Changes to an antibody Fv against a DUF951 domain-containing protein

The starting design was an antibody Fv that sat across the strands and adjoining loops of its target, a DUF951 domain-containing protein from the Terrabacteria group. All structures and binding effects described here came from prediction, not from laboratory measurement.

Target: MYIEIHLGDAVRLRKKHPCGSDEWTVVRVGADIGLVCRGCGRRILLARGEFNKQLKAILTTSSGPE

Starting design: VH: QVQLVQSGAEVKKPGSSVKVSCKASGGTSSDYLLSWVRQAPGQGLEWMGWIHVKFGPTNYAQKFQGRVIITADESSNTAYMELNSLKSEDTAVYYCAKDLQEGIIIVGKEEPNALGIWGQGTMVTVSS VL: DIVLTQTPLSLPVSLGDQASISCRSSQSFVSSDGETFLHWYLQKPGQSPKLLIYKVSDRFSGVPDRFSGSGSGTDFTLKISRVEAEDLGVYFCSQTGVSPEWTFGAGTKLELK

Predicted complex (target, then binder):
């Protein structure tokens, strides 16, 4: 299933970062997905396939009607 | 290359608020974290929080949650730290600092968030 | 929260001495990629802090090679092989590891004897 994400989206990943947060801000969308942890500020880069496997939810306005 | 220039010293009364600015120049991107760190006279460094300048997310140290508001204006390359309900123990030099970005594009690696560039500091004095 | 304890708090030296500063953490904070985000700063009198070492042992741009960092687990060390006058000031260790709270040690003042 195609899941569209945009720069600035808040997302939840299945595995918590060691800081205890599972919430990330999307800061790069390309061949790989750049993310900044909302709990501790850690920046990571995930391959698209790995990001798709880890994605649990999109937490921005895309999570429901406003 | 990147420089952070802060607003000037302030003298405040207890119960008031202060808003310190931090202007970035010489950079090419707003895709970074900017932190505020304070230092009371004769004391060590205390991290207050960060903001992602481009996208807006913030994280505040628990001690300041509810009193600190960090904002940024990407168009002017300026960040702000507002501290409310000031007390005498808030007398300190307030620094802004930009995180280090190694520029490494390696899947699975994490950037360290060390504070690579610091502003000159802003003295805020709270006295009755 | 991760507490960083620096020793000594004051380190009197003569120019040319070797200096060694310890930073101990209350717990290990190794990140998902196996790195430890323990950093060192120098604050010279009247100046802002400046980054010296990040990720335990990596020297920041422009930092002389007489500065070296080492350690693992909860014990970390900054060494200066031959102290110069420009090295005087307060050294802080800091962590941006596995806690939402970024913390600093209390500082070690490197000063002339």
């Amino acid at each position: 299933m195609y899941i569209e994400i945009h720069l600035g989206d808040a997302v939840r990943l299945r595995k918590k970062h060691p800081c205890g947060s599972d919430e990330w801000t999307v800061v790069r969308v390309g061949a790989d997905i750049g993310l900044v942890c909302r709990g501790c500020g850690r920046r990571i880069l995930l391959a698209r396939g790995e990001f798709n496997k880890q994605l649990k939810a999109i937490l921005t306005t895309s999570s429901g009607p406003e | 290359q990147v420089q952070l220039v802060q607003s000037g010293a302030e003298v405040k009364k207890p119960g008031s608020s202060v808003k310190v600015s931090c202007k970035a120049s010489g950079g090419t991107s707003s895709d970074y974290l900017l932190s505020w760190v304070r230092q009371a006279p004769g004391q060590g460094l205390e991290w207050m929080g960060w903001i992602h300048v481009k996208f807006g997310p913030t994280n505040y140290a628990q001690k300041f949650q509810g009193r600190v508001i960090i904002t940024a204006d990407e168009s002017s390359n300026t960040a702000y730290m507002e501290l409310n309900s000031l007390k005498s123990e808030d007398t300190a030099v307030y620094y802004c600092a930009k995180d280090l970005q190694e520029g490494i594009i390696i899947v699975g690696k994490e950037e360290p968030n060390a504070l690579g560039i610091w502003g000159q500091g802003t003295m805020v004095t709270v006295s009755s | 929260d991760i507490v960083l304890t620096q020793t000594p708090l004051s380190l009197p030296v003569s120019l040319g001495d070797q200096a060694s500063i310890s930073c101990r953490s209350s717990q290990s904070f190794v990140s998902s990629d196996g790195e430890t985000f323990l950093h060192w700063y120098l604050q010279k009198p009247g100046q802002s802090p400046k980054l010296l070492i990040y990720k335990v042992s990596d020297r920041f741009s422009g930092v002389p090679d007489r500065f070296s960092g080492s350690g693992s687990g909860t014990d970390f060390t900054l060494k200066i092989s031959r102290v110069e006058a420009e090295d005087l000031g307060v050294y802080f260790c800091s962590q941006t590891g596995v806690s939402p709270e970024w913390t600093f040690g209390a500082g070690t003042k490197l000063e002339l004897k």

Numbering is sequential along each chain; H: and L: mark the heavy and light chains, and unprefixed residues are the target's. CDR-H3 ran along the strand from Arg42 to Leu46, pairing backbones at Arg43 and Leu45. CDR-H2 covered Leu7, Val27 and the stretch from Arg38 to Gly41, while CDR-H1 reached Arg43. The light chain met Pro18, Cys19, Cys40 and Arg42. Each variant was compared with the baseline, the best design up to that point.

1. L:Phe37→Asp was predicted to come out level with the baseline. In CDR-L1, a ring lying against Arg42 gave way to a salt bridge, while H:Asn113 lost its hold on that arginine's side chain. Gain and loss may have cancelled, and the phenylalanine stayed.

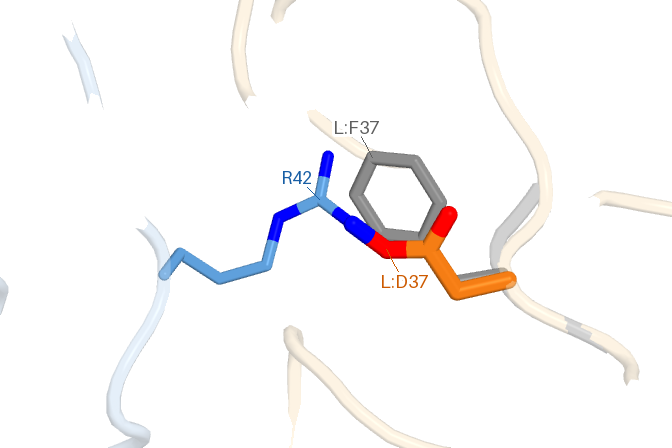
L:Phe37→Asp beside Arg42, with the old side chain gray, the new one orange and the target blue. Here and below, any dashes link polar atoms that lie close in one sampled model; a bond that most other predictions lack is treated as absent in the text.

2. Taken together, L:Phe37→Asp + L:Trp102→Val appeared to disfavor predicted binding. The variant could not be placed reliably on the target. Since the aspartate alone had been neutral, suspicion fell on removing the CDR-L3 tryptophan, which had hydrogen-bonded to the Cys40 backbone as a valine side chain cannot.

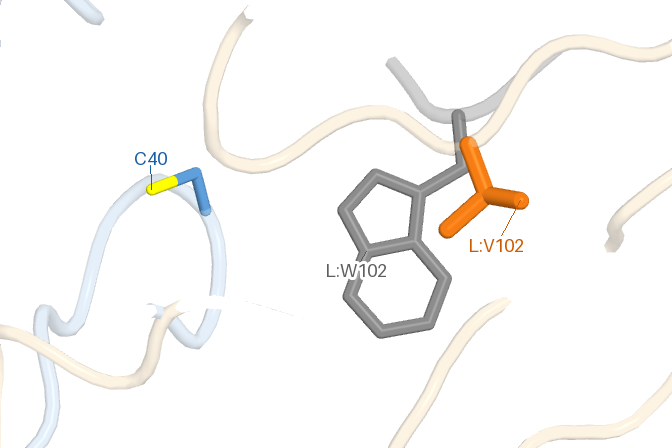
L:Trp102→Val near Cys40, with the variant laid onto the earlier pose.

3. There was reason to expect weaker binding from H:Val107→Ala. This CDR-H3 valine had rested against Leu45 and Leu46. No dependable pose emerged, but alanine was plausibly too short to cover that hydrophobic patch.

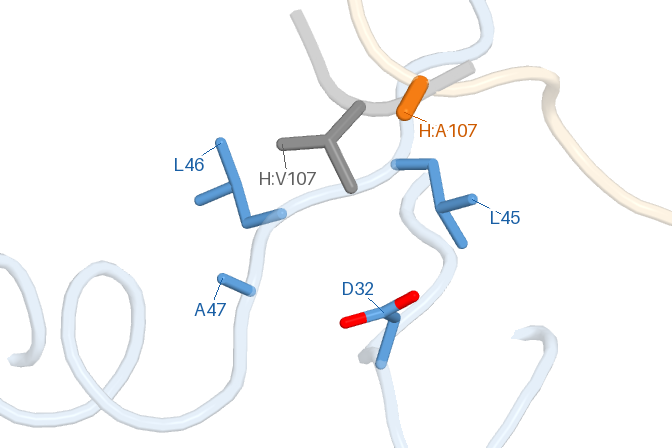
H:Val107→Ala near Leu45, Leu46 and Ala47, superimposed on the earlier pose.

4. Relative to the baseline, H:Trp50→Ser + H:Asn113→Asp was predicted to bind worse. The CDR-H2 tryptophan had covered Arg38, Cys40 and Gly41, and the CDR-H3 asparagine had hydrogen-bonded to Arg42 and the Gly41 backbone. A broad ring and a hydrogen-bond donor went together, and the new arrangement was uncertain, so neither could be blamed alone.

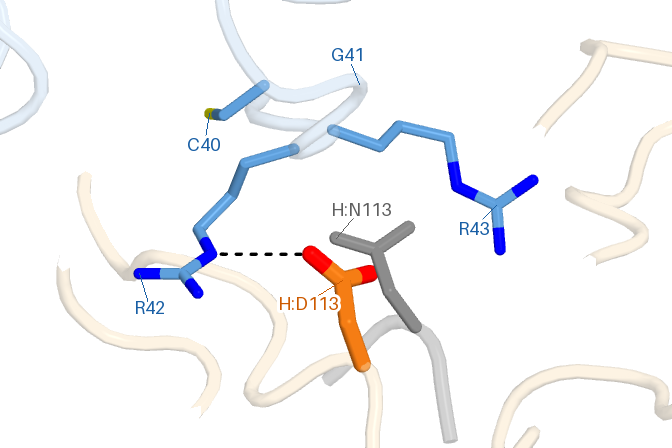
H:Asn113→Asp beside Gly41, Arg42 and Arg43.

5. If tested, H:Phe55→Trp would be expected to fall behind the baseline. The CDR-H2 phenylalanine had fitted against Leu7, Gly8, Thr25 and Val27. The larger indole may not have suited that surface, though there was no trustworthy pose to show it.

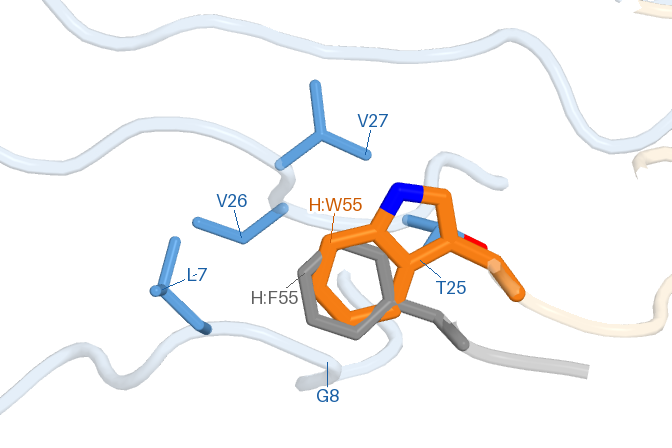
H:Phe55→Trp among Leu7, Gly8, Thr25 and Val27.

6. On its own, H:Asn59→Tyr appeared neutral for computed binding and was not kept. The CDR-H2 asparagine had hydrogen-bonded to the Gly39 backbone, whereas tyrosine only grazed that residue. Contacts with Arg38, Arg42 and Arg43 also thinned elsewhere, leaving the tolerance unexplained.

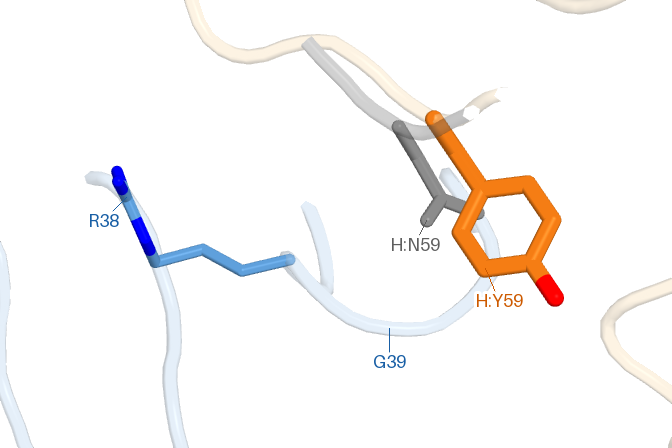
H:Asn59→Tyr next to Arg38 and Gly39.

7. H:Asp99→Glu was expected to strengthen binding, and it entered the baseline. The CDR-H3 aspartate had made no consistent contact with the target, but glutamate formed a salt bridge with Arg43. With the charge unchanged, the extra methylene presumably supplied the missing reach.

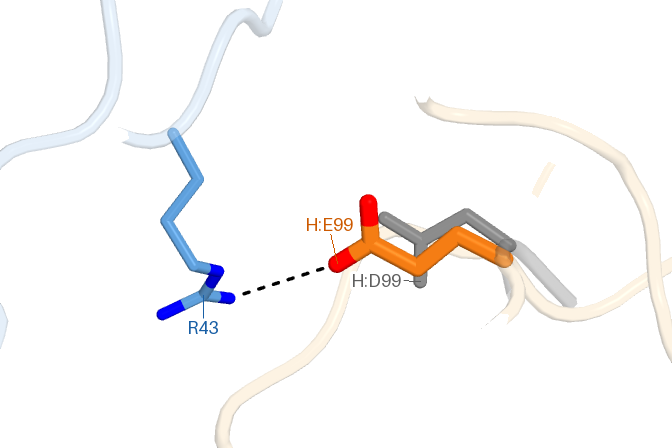
H:Asp99→Glu beside Arg43.

8. Against that baseline, H:His52→Val + H:Ile106→Lys was predicted to bind better, and both changes were carried forward. In CDR-H2, histidine had packed against Val27, while valine only brushed Val27 and Val36. In CDR-H3, position 106 skimmed Leu45 before and after. Elsewhere H:Tyr32 settled against Arg43 and H:Glu110 hydrogen-bonded to His17, although H:Asp31 lost its backbone bond to Arg43. The benefit may have been indirect, and it could not be assigned to either change.

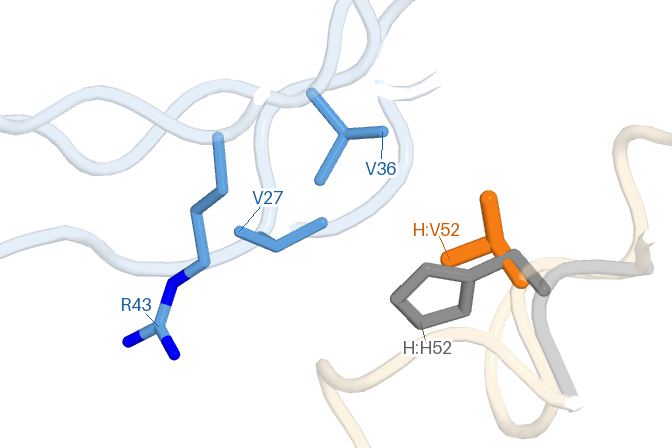
H:His52→Val near Val27, Val36 and Arg43.

9. H:Leu33→Asn was predicted to come out behind the baseline. The CDR-H1 leucine had lain against Gly41; asparagine hydrogen-bonded to that residue's backbone and to Arg43. However, H:Tyr32 came off Arg43, H:Pro57 left Arg38, and H:Glu111 lost a backbone bond to Arg42. The new polar contacts apparently did not repay those losses.

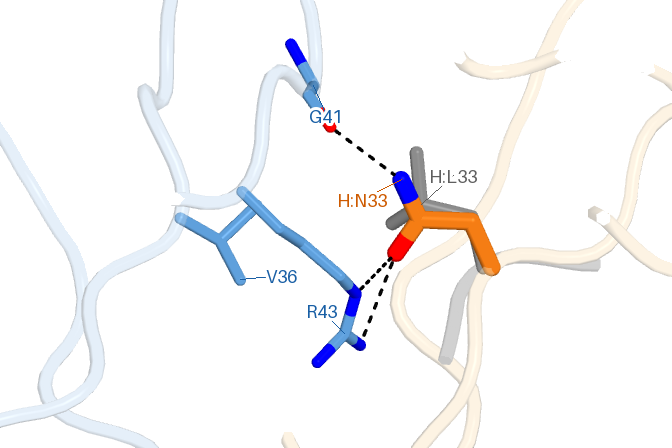
H:Leu33→Asn near Val36, Gly41 and Arg43.

10. Taken alone, H:Ile105→Glu appeared to leave modelled binding about the same, so isoleucine stayed. This CDR-H3 position traded packing against Leu45 for salt bridges with Arg28 and Arg43. These perhaps just offset the lost hydrophobic contact and the cost of stripping water from a carboxylate.

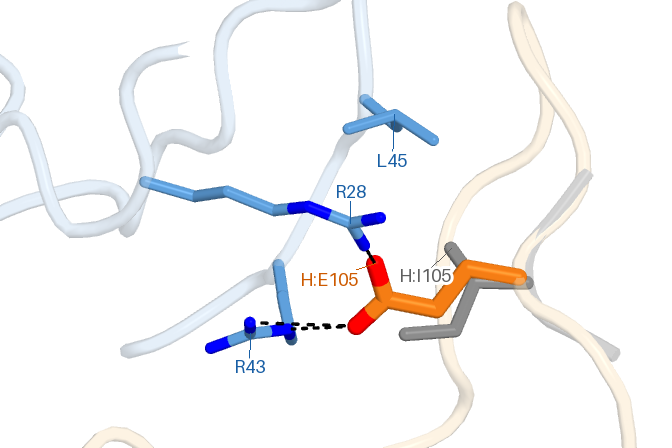
H:Ile105→Glu with Arg28, Arg43 and Leu45.

11. There was reason to expect much weaker binding from L:Ser99→Trp. The CDR-L3 serine had sat just within reach of Cys19 and Cys40. Tryptophan left the complex without a convincing pose, possibly because there was no room for it beside those loops.

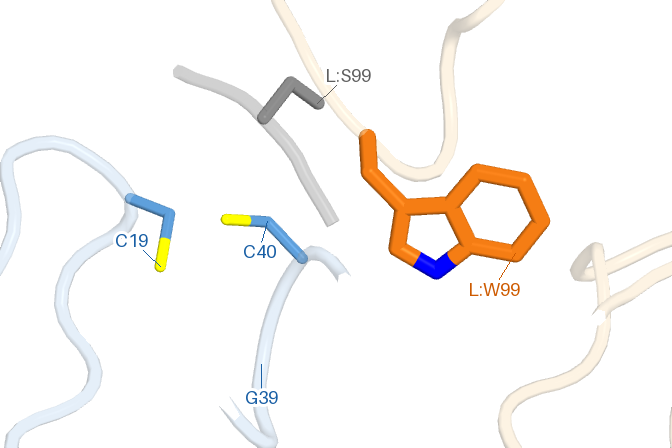
L:Ser99→Trp near Cys19, Gly39 and Cys40.

12. Compared with the baseline, L:Val98→Phe was predicted to bind worse. The CDR-L3 valine had packed against Pro18, and phenylalanine spread across His17, Pro18 and Cys19, while L:Ser32 lost its contact with Pro18. The ring may have covered more of the loop at the expense of its neighbor's fit.

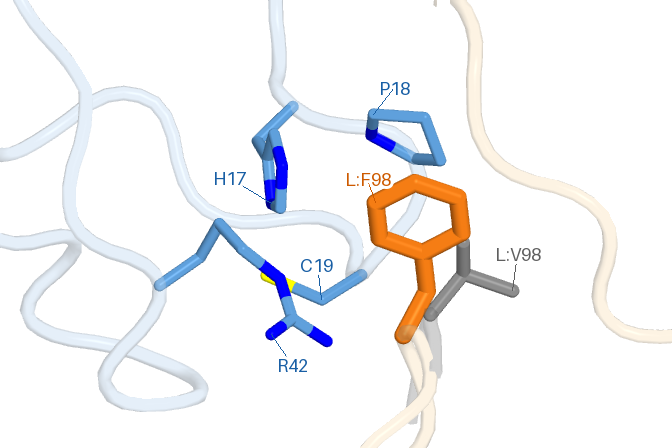
L:Val98→Phe beside His17, Pro18 and Cys19.

13. In a test, H:Val107→Trp would be expected to trail the baseline. Valine had contacted Leu45, Leu46 and Ala47; tryptophan kept only Leu46 and extended to the polar Glu50 and Gln54. Together with the alanine result, this suggested a patch suited to a medium-sized hydrophobic side chain.

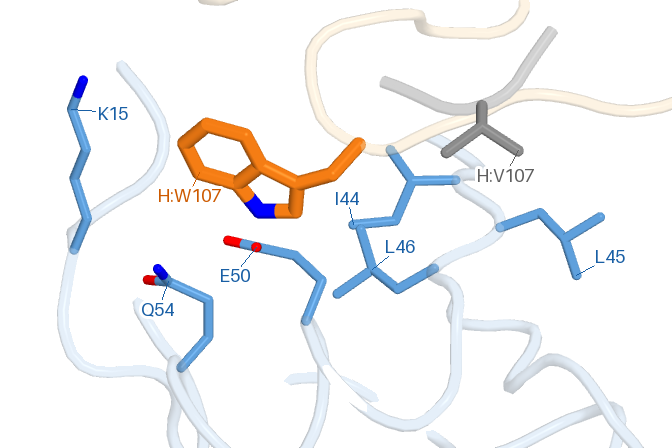
H:Val107→Trp near Leu45, Leu46, Glu50 and Gln54, with the old binder laid onto the new pose.

14. As a pair, H:Pro57→Ala + H:Gly108→Phe appeared to disfavor predicted binding strongly. The CDR-H2 proline had leaned on Thr25 and Arg38, and the CDR-H3 glycine had paired backbones with Leu45. The variant's position was unresolved, and lost proline packing, crowding by phenylalanine or both could have been responsible.

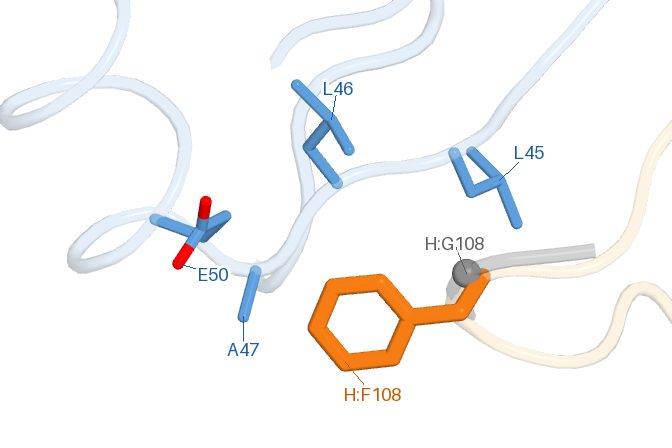
H:Gly108→Phe near Leu45, Leu46, Ala47 and Glu50.

15. H:Gly108→Ser was expected to weaken binding. The backbone hydrogen bond to Leu45 survived, so the contacts did not explain the result. The loop may have needed glycine's conformational freedom or its lack of bulk.

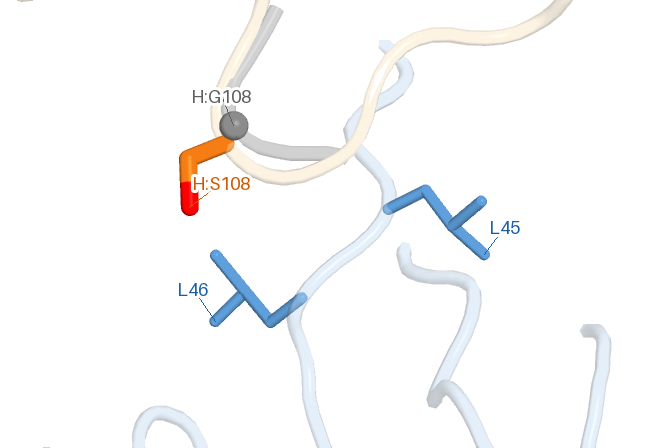
H:Gly108→Ser beside Leu45 and Leu46.

16. Relative to the baseline, L:Thr96→Asp was predicted to bind far better, and it was kept. This CDR-L3 position retained its backbone hydrogen bond to Arg42 and added a salt bridge. H:Asn113 switched its hydrogen bond from Arg42 to Arg43, which also gained packing from H:Glu99 and a backbone bond from H:Pro112. One well-placed carboxylate seemed to improve the arrangement around both arginines.

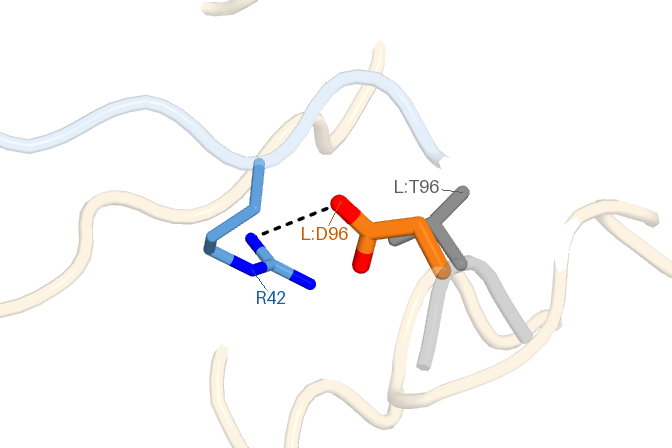
L:Thr96→Asp beside Arg42.

17. H:Val52→Tyr was predicted to land far behind the new baseline. Tyrosine pressed against Val27 and Val36, which valine had only grazed, but H:Tyr32 lost its packing with Val27 and Arg43, and H:Pro112 its bond to Arg43. A ring here may have displaced H:Tyr32, which had also lacked its Arg43 contact when position 52 was histidine.

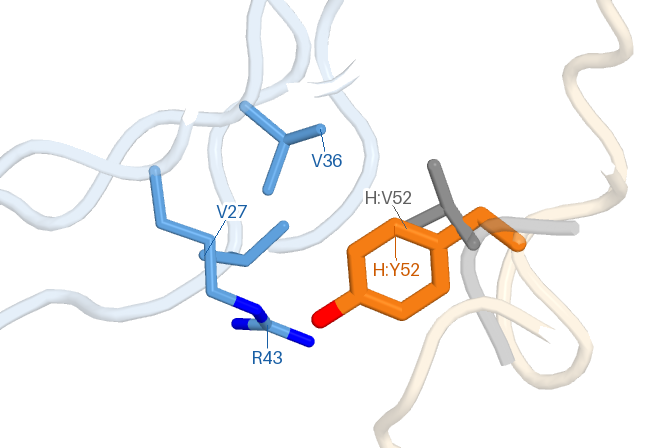
H:Val52→Tyr near Val27, Val36 and Arg43.

18. Taken together, L:Ser31→Glu + L:Phe37→Trp appeared highly unfavorable for computed binding. In CDR-L1, serine's hydrogen bond to His17 gave way to a glutamate salt bridge with Arg42, while tryptophan lay against Arg42 as phenylalanine had. H:Tyr32 and H:Glu99 lost packing against Arg43, although H:Asp31 gained a salt bridge there. The pair may have disturbed the arrangement around the arginines, but their effects could not be separated.

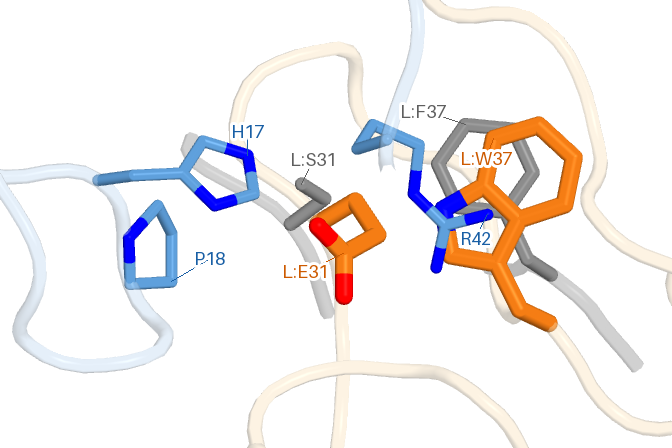
L:Ser31→Glu + L:Phe37→Trp with His17, Pro18 and Arg42.

The best design was variant 16, carrying H:His52→Val + H:Asp99→Glu + H:Ile106→Lys + L:Thr96→Asp. It was predicted to bind far better than the start, with moderate confidence in the modelled interface.

Final design: VH: QVQLVQSGAEVKKPGSSVKVSCKASGGTSSDYLLSWVRQAPGQGLEWMGWIVVKFGPTNYAQKFQGRVIITADESSNTAYMELNSLKSEDTAVYYCAKELQEGIIKVGKEEPNALGIWGQGTMVTVSS VL: DIVLTQTPLSLPVSLGDQASISCRSSQSFVSSDGETFLHWYLQKPGQSPKLLIYKVSDRFSGVPDRFSGSGSGTDFTLKISRVEAEDLGVYFCSQDGVSPEWTFGAGTKLELK

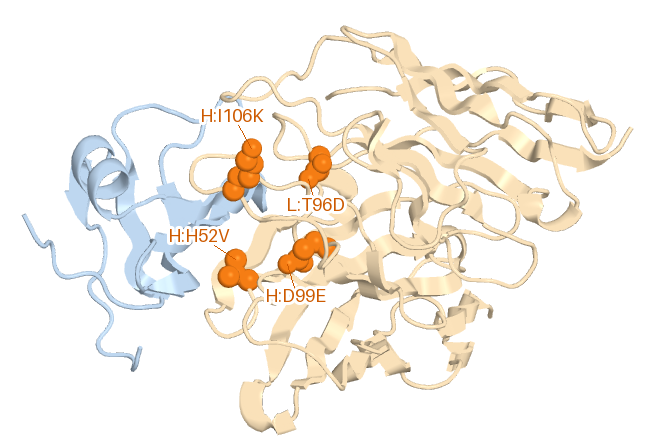
The final complex, with the target pale blue, the binder pale orange and side chains that differ from the start as orange spheres.

The predictions favored a binder built around the target's Arg42 and Arg43, met by the carboxylates of L:Asp96 and H:Glu99 respectively. Placement seemed to matter: these salt bridges were added without giving up a contact at the changed position, whereas those that replaced packing at L:37 or H:105 brought no gain.

Along the target strand, the predictions preferred a medium hydrophobic side chain at H:107 and glycine at H:108. Elsewhere they favored leucine at H:33, phenylalanine at H:55 and compact residues at H:52, L:98 and L:99. L:Trp102 looked worth keeping, as did H:Trp50 and H:Asn113, though these were changed only in paired variants. The main things to avoid were added bulk at positions already near the target, and new contacts that cost existing packing around Arg43.